Substitutions in a minibinder against an acyl carrier protein

The target is an acyl carrier protein from Actinomycetes.

Target sequence: MDQSQFDQLVEEICAVQVTDPATPLVDLGVDSLHTVALVMAVEDRFGIELDPDALADLSHLSPAGLLRAVREQRQGAEPAPAAVPAER

Starting binder sequence: SLREMSRFLKRQVRKILDPQAPGGPDAPRRIAEAVGPEDVREMERMHRELKRRGMEKALVAVGFDELISVAKAAARAA

Computed backbone of the complex, before any changes:
């Protein structure tokens, strides 16, 4: 999922327009309860449970930051490398 | 644990952010029935623990603070 598609998800859940994905959700007028709902929707969409430590500063949480947290968590569970022989 | 507190918050939020009936005329009564005094007390305990950990800016902590406020306001309006 790219940033544009992720921004559409944010717009659907939070009923806002995401013109700049670097804009914190609080500056878009999204309250903390809808931010939690957004996190729940993201977790359901990606089949993950986001690490609460990745959300440790709500004042800086933007659509871009949230997608970055998703990608970083998926990198920690990264699938086995393609076509690489097993090496101890 | 922070993960357990996060899960508890999400459970409470699910009770009050019903996508089928957002903010109808019965919203305070619905909220007061769904998030009662025992849930508020538990959220207050968890919020105090998060503050002790220096995590008052985390989504979980801010979410508890706001939900506590919403639930108490709903109880007064109900």

All structures and binding outcomes here are computed, not measured.

1. The first variant carries A58S and E66Q. The binder's Ala58, in a loop, rests against target Ala56 and hydrogen-bonds to it backbone to backbone. Glu66, in helix 4, bonds to target Ser32 and touches Leu33, close to the like charge of Asp31. The variant is predicted to be a better binder than the starting design. Ser58 keeps the alanine's contacts, while Gln66 hydrogen-bonds to target Asp31 and Ser32 and to the backbone of Ser32 and Leu33. A neutral amide is plausible beside an aspartate, but either substitution could account for the gain. Both are carried forward.

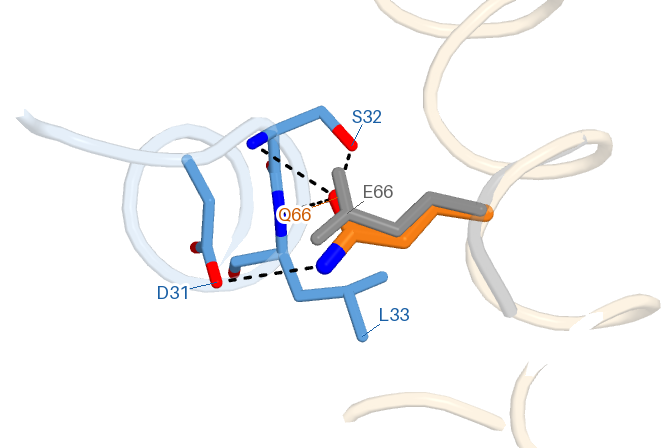
E66Q, with the old side chain in gray, the new one in orange, and target Asp31, Ser32 and Leu33 in blue. Only one of the repeated predictions is pictured each time, with dashes for its possible hydrogen bonds; the text counts only contacts that most of the models share.

2. K57N changes a binder loop lysine whose backbone bonds to that of target Leu58. The predicted outcome is essentially no change in affinity from the best design so far. Asn57 makes the same bond, probably because it needs no particular side chain. Lys57 stays.

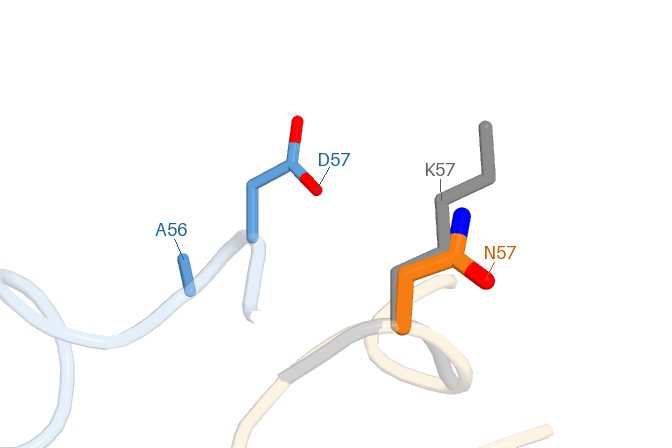
K57N beside target Ala56 and Asp57.

3. K57R puts arginine at that same backbone-bonded position. Introduce it and predicted binding hardly shifts. Arg57 keeps the bond and adds a salt bridge to target Asp57, but competition from water may leave that ion pair worth little. It is not adopted.

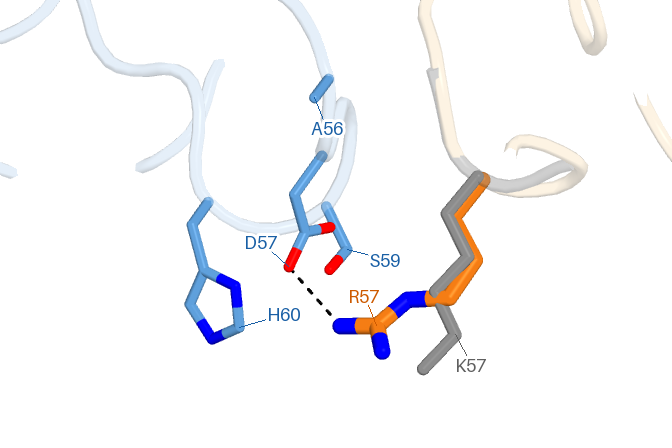
K57R with target Ala56, Asp57, Ser59 and His60.

4. G36T replaces a binder loop glycine that has no lasting contact with the target. Compared with the best design so far, the variant shows about the same predicted affinity. Thr36 also stays clear of the target, which likely explains the indifference, and glycine is retained.

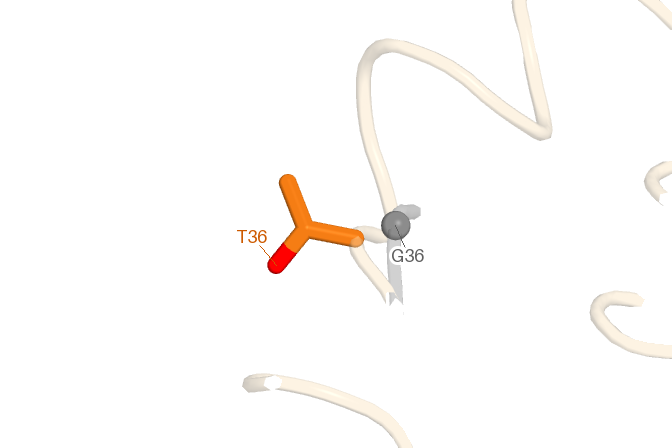
G36T, with no target residue near enough to draw.

5. L9M, K10F and V13W all fall in helix 1. Leu9 touches target Val36, Val13 touches Val36 and Met40, and Lys10 lies against Met40 while pairing with Glu43. This variant is predicted to be a worse binder than the best design so far. Met9 makes no stable contact, Phe10 covers target Val36, Val39 and Met40, and Trp13 meets Leu33 and Val36. The binder's Arg7 takes over Glu43, while its Gln66 lets go of Asp31. The aromatic bulk may disturb how the binder sits, though the substitutions cannot be judged separately. None is kept.

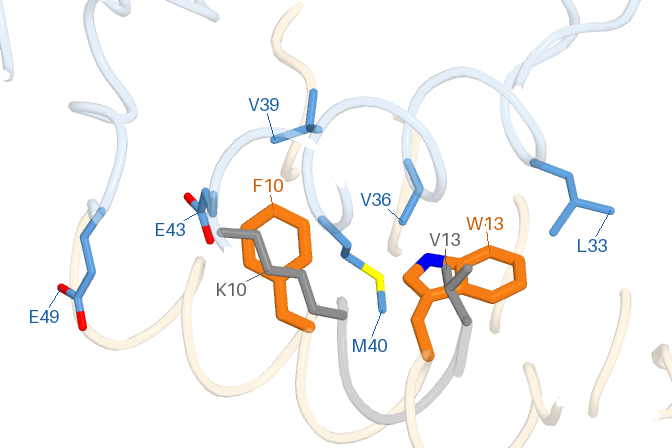
K10F and V13W against target Leu33, Val36, Val39, Met40, Glu43 and Glu49.

6. L17Y and V62N alter a helix 1 leucine lying on target Leu33 and His34, and a helix 4 valine lying on target Ser32 and Leu58. The prediction is little change in affinity. Tyr17 moves to target Ala37, and Asn62 holds only Leu58. New packing elsewhere, of binder Arg14 on Met40 and binder Leu67 on Leu33, may offset the losses. The pair is left behind.

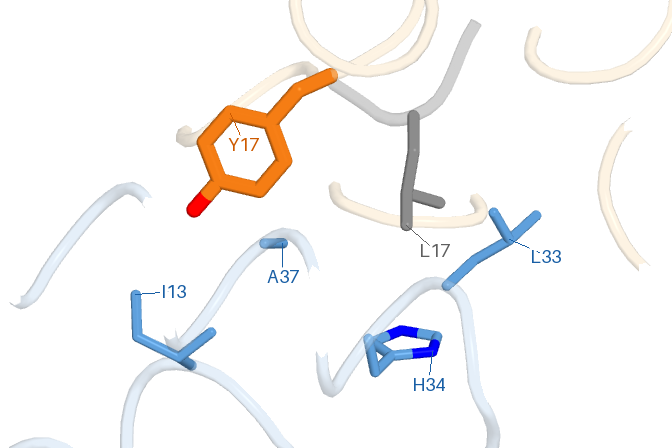
L17Y among target Ile13, Leu33, His34 and Ala37.

7. K57N now comes with G63A and L67A. Lys57 has its backbone bond to target Leu58, while in helix 4 Gly63 only grazes target Ser32 and Leu33, and Leu67 grazes Leu33. Introduce these together and you get an improvement in predicted binding. Asn57 keeps the bond, Ala63 settles against Ser32, and Ala67 remains marginal. Since K57N alone was neutral, the alanines are the likelier source. A methyl group at 63 could fill a small gap and steady the helix, but its effect is not isolated. All three are carried forward.

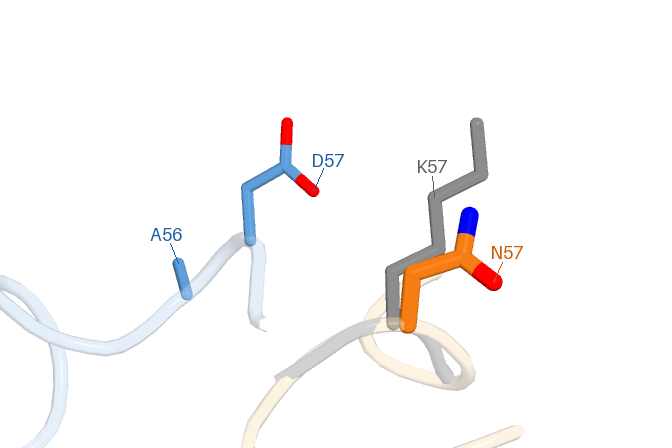
K57N in this variant, next to target Ala56 and Asp57.

8. N57K and Q66H replace the asparagine bonded to target Leu58 and the glutamine engaging target Asp31, Ser32 and Leu33. Relative to the best design so far, modelled affinity is about unchanged. Lys57 preserves the backbone bond, and His66 touches Asp31 and Leu33 while bonding to Ser32. Histidine seems an adequate polar stand-in, but neither substitution is adopted.

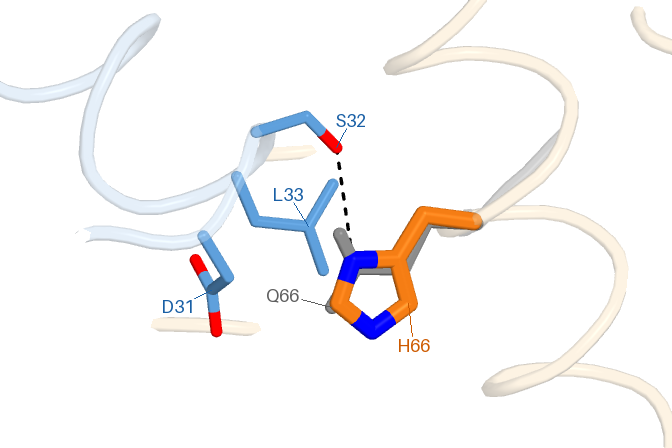
Q66H with target Asp31, Ser32 and Leu33.

9. L2R and Q66N change Leu2, which lies against target Pro52 and Asp53 at the start of helix 1, and shorten the amide that reaches target Asp31. The variant is predicted to bind about as well as the best design so far. Arg2 keeps Pro52 and forms a salt bridge with Asp53. Asn66 holds Ser32 and Leu33 but loses Asp31. These effects may cancel, or each may be small, and the design stays as it is.

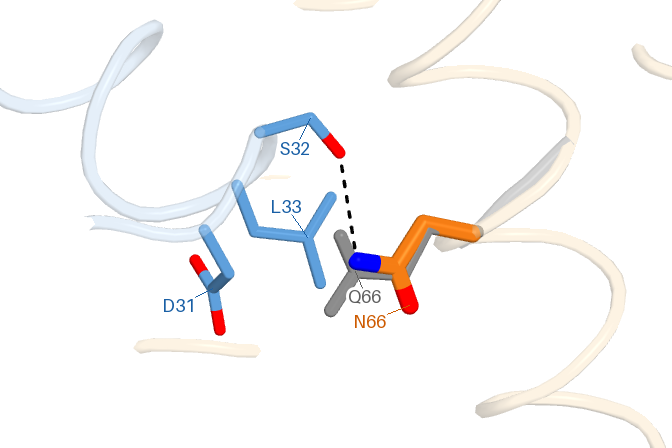
Q66N with target Asp31, Ser32 and Leu33.

10. N57K and Q66E restore the starting residues at the bond to target Leu58 and at the polar contacts around target Asp31. The computed outcome is no appreciable change in affinity. Lys57 keeps its bond, whereas Glu66 retains only its packing against Leu33. So the glutamine's hydrogen bonds appear dispensable in this background, and the first variant's gain may owe something to Ser58. Asn57 and Gln66 remain.

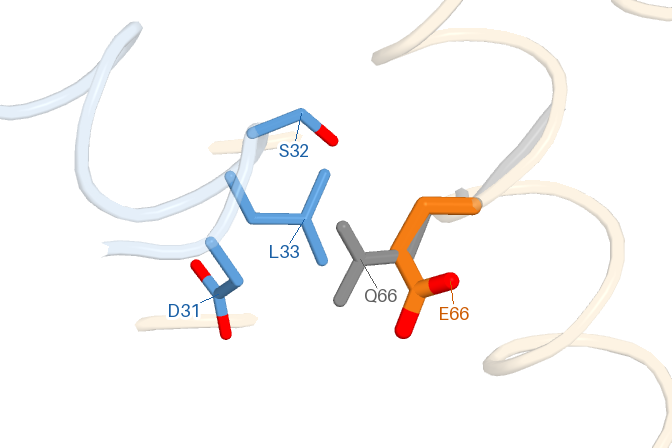
Q66E with target Asp31, Ser32 and Leu33.

11. R48E and N57E place acids at Arg48, in helix 3 and off the interface, and at the loop residue bonded to target Leu58. Make both and predicted binding declines. Glu48 still contacts nothing on the target, Glu57 loses the backbone bond, and the binder's Ser58 loses its bond to target Ala56. Repulsion from the nearby target Asp57 could be loosening the loop, although the charge reversal at 48 may contribute. Both are dropped.

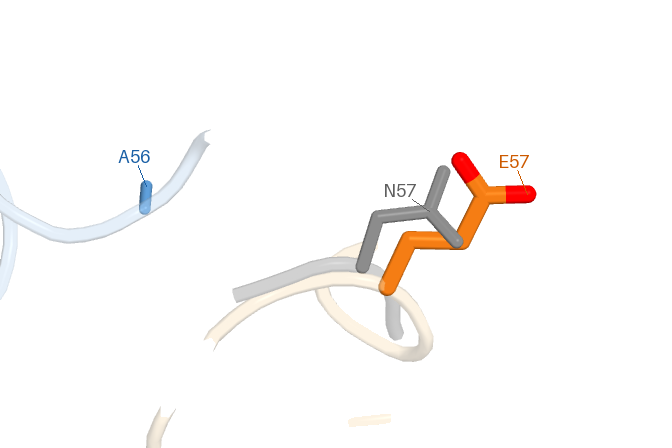
N57E beside target Ala56.

12. R7K, R14F and S58G involve helix 1 and the loop. Arg7 pairs with target Glu49, Arg14 leans on target Met40, and Ser58 bonds to target Ala56. Against the best design so far, the variant shows a large loss of predicted affinity. Each new residue only skims the target, and the backbone bonds from binder Asn57 to Leu58 and binder Leu59 to Leu55 also disappear. Glycine may leave the loop too flexible, but the weakened helix 1 contacts could matter as well. The variant is discarded.

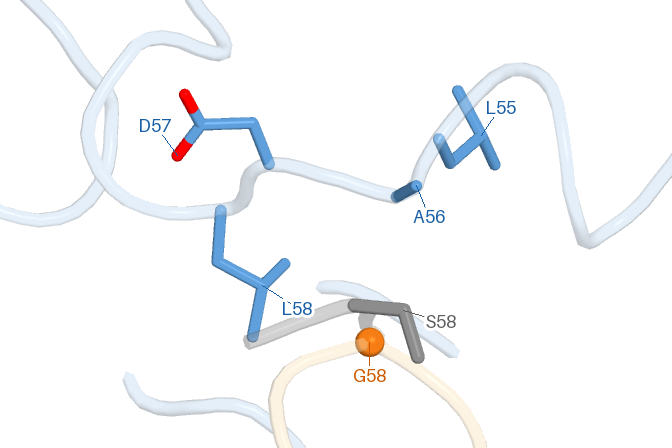
S58G alongside target Leu55, Ala56, Asp57 and Leu58.

13. P19I replaces a helix 1 proline that makes no sustained contact with the target. The variant is predicted to be a better binder than the best design so far. Ile19 makes no such contact either, and binder Leu2 and Val13 actually lose their packing on Asp53 and Met40, respectively. The contacts do not explain the gain, though removing proline may ease the local helical geometry. Ile19 is carried forward.

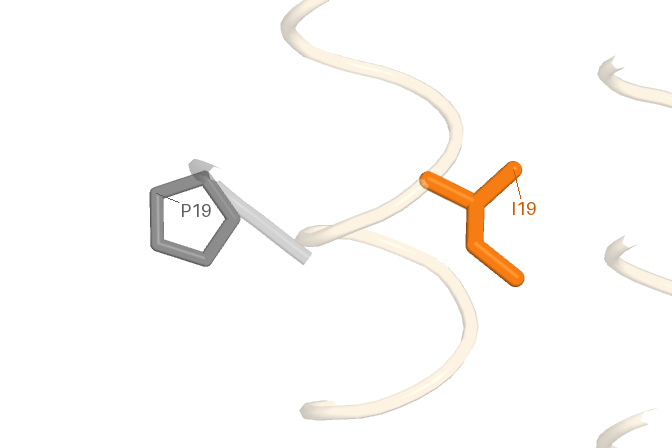
P19I, with the old binder laid onto the new pose and no target residue near enough to draw.

14. P22E, R48D and K72E add acids in a loop, helix 3 and helix 4, all at positions out of contact with the target. The predicted outcome is much the same affinity. The new residues stay off the interface too. Negative charge seems tolerable there, which points toward Glu57 as the trouble in variant 11. These substitutions are not kept.

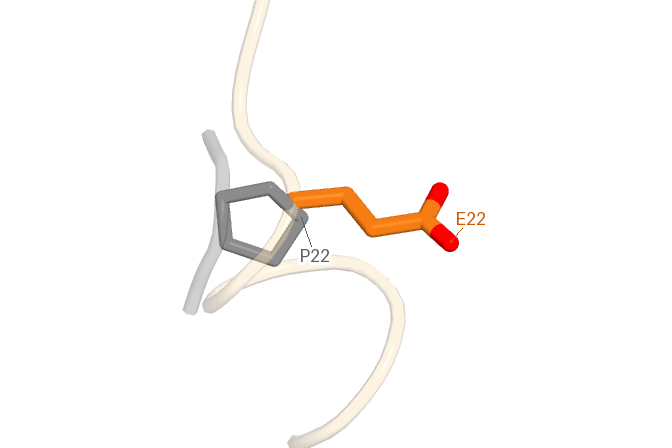
P22E, with no target residue near enough to draw.

15. S58M, L59Y and A63L enlarge residues where the loop enters helix 4. Ser58 bonds to target Ala56, and Ala63 touches target Ser32. Leu59 nestles among target Ser32, Thr35, Val36, Leu55 and Leu58, with a backbone bond to Leu55. Introduce all three and predicted binding falls sharply. Met58 is nearly out of contact, Tyr59 reaches target Val39 and switches its backbone bond to Ala56, and Leu63 extends to Val36. That shift suggests too much bulk for a snug site, though no single substitution can be blamed. All are rejected.

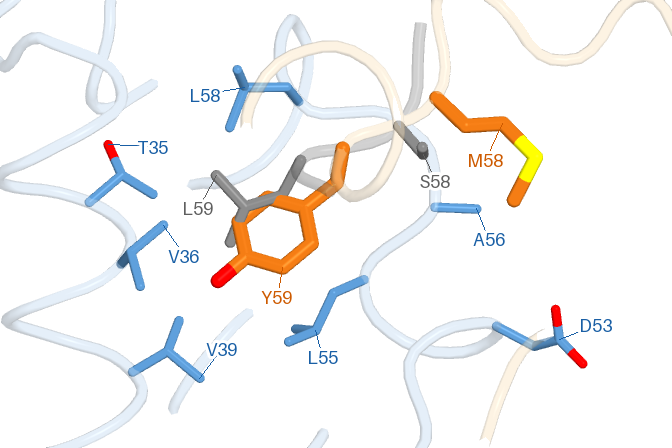
L59Y and S58M with target Thr35, Val36, Val39, Asp53, Leu55, Ala56 and Leu58.

16. K10R, R14M and I16E lie along helix 1. Lys10 contacts target Met40 and Glu43, while Arg14 just brushes Met40 and Ile16 brushes Leu33. Compared with the best design so far, the variant shows a large loss of predicted affinity. It cannot be placed reliably on the target, so there are no new contacts to explain the result. An acid near the hydrophobic Leu33 is one possible cause. Nothing is carried forward.

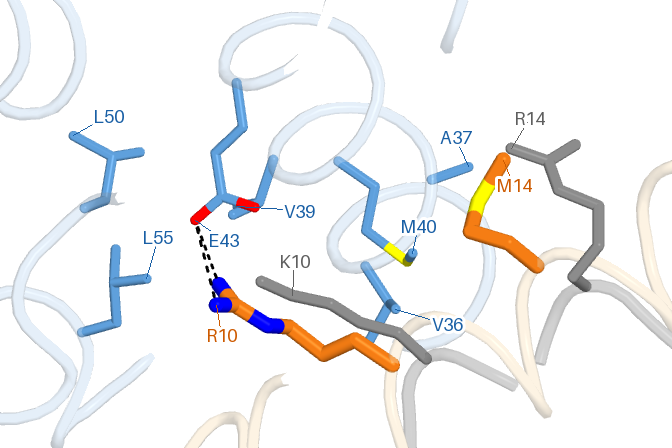
K10R and R14M with target residues including Val36, Met40 and Glu43.

17. R7E, L17A and V62S affect Arg7, paired with target Glu49; Leu17, on target Leu33 and His34; and Val62, on target Ser32 and Leu58. The variant is predicted to be a far worse binder than the best design so far. Glu7 now faces a like charge, Ala17 loses contact, and Ser62 scarcely reaches its partners. The backbone bonds of binder Asn57 and Ser58 go too. Positions 17 and 62 tolerated change in variant 6, so repulsion at 7, the smaller side chains, or both are likely responsible. The variant is set aside.

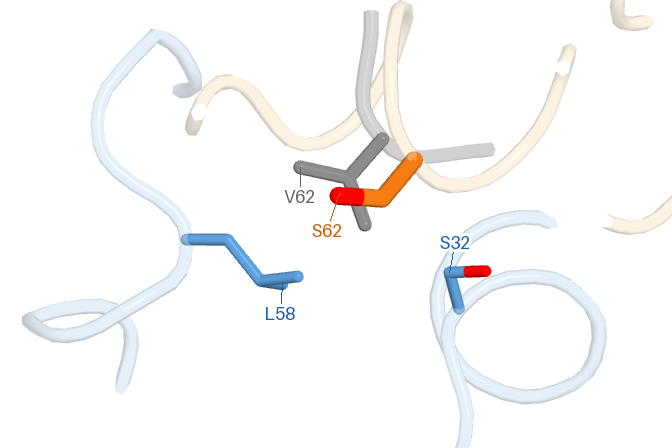
V62S near target Ser32 and Leu58.

18. S6T adds a methyl group to the helix 1 serine that sits against target Pro52. The predicted outcome is a loss of affinity. Thr6 hardly meets Pro52, and binder Asn57 and Ser58 lose their backbone bonds to the target. The branched side chain probably fits this close approach poorly and shifts the binder enough to disturb the loop. Ser6 stays.

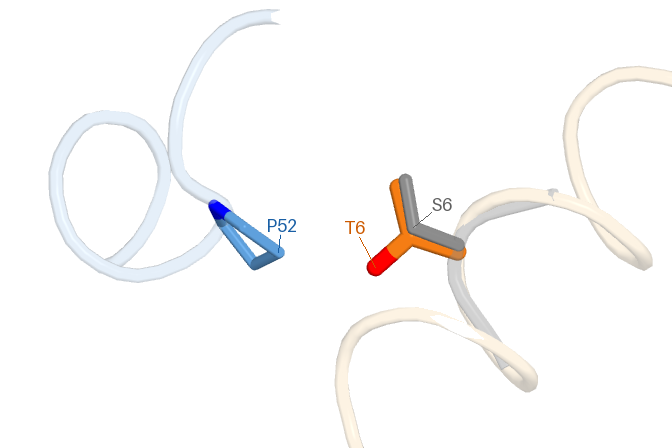
S6T beside target Pro52.

The best design overall is variant 13, which carries P19I, K57N, A58S, G63A, E66Q and L67A. It is predicted to bind far better than the start, and its interface is modelled with confidence.

Final binder sequence: SLREMSRFLKRQVRKILDIQAPGGPDAPRRIAEAVGPEDVREMERMHRELKRRGMENSLVAVAFDQAISVAKAAARAA

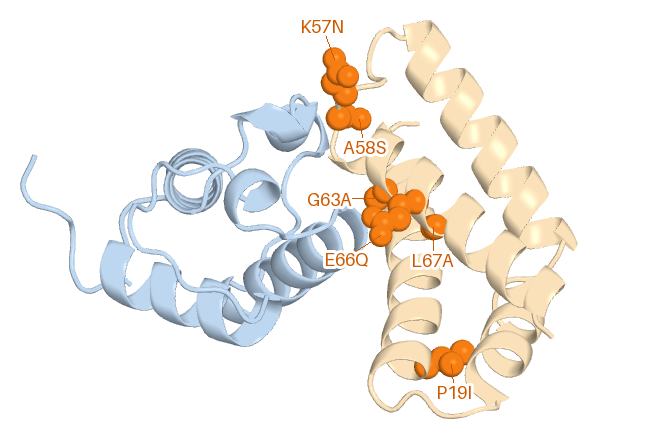
The final complex, with the target in pale blue, the binder in pale orange, and side chains that differ from the start as orange spheres.

The predictions favor a binder whose residues 57 to 59 bond backbone to backbone with target Leu58, Ala56 and Leu55. Every losing variant that could be placed reliably, except the one with aromatics in helix 1, disturbs this pairing. Position 57 accepts asparagine, lysine or arginine, and serine serves at 58. In helix 4, the favored arrangement has Leu59 in the largely hydrophobic patch around target Val36 and Leu55, with the compact Val62 and Ala63 against target Ser32. Position 66 is more tolerant than its hydrogen bonds suggest.

Along helix 1, the predictions favor a small, unbranched Ser6 against target Pro52, basic Arg3, Arg7 and Lys10 facing target Glu49 and Glu43, and aliphatic Val13 and Leu17 over target Leu33. Away from the interface, isoleucine does better than proline at 19. Threonine at 6 is disfavored on its own. The other things to avoid are inferred from combined substitutions: acids at binder positions 7, 16 and 57, glycine at 58, and extra bulk at 10, 13, 58, 59 and 63.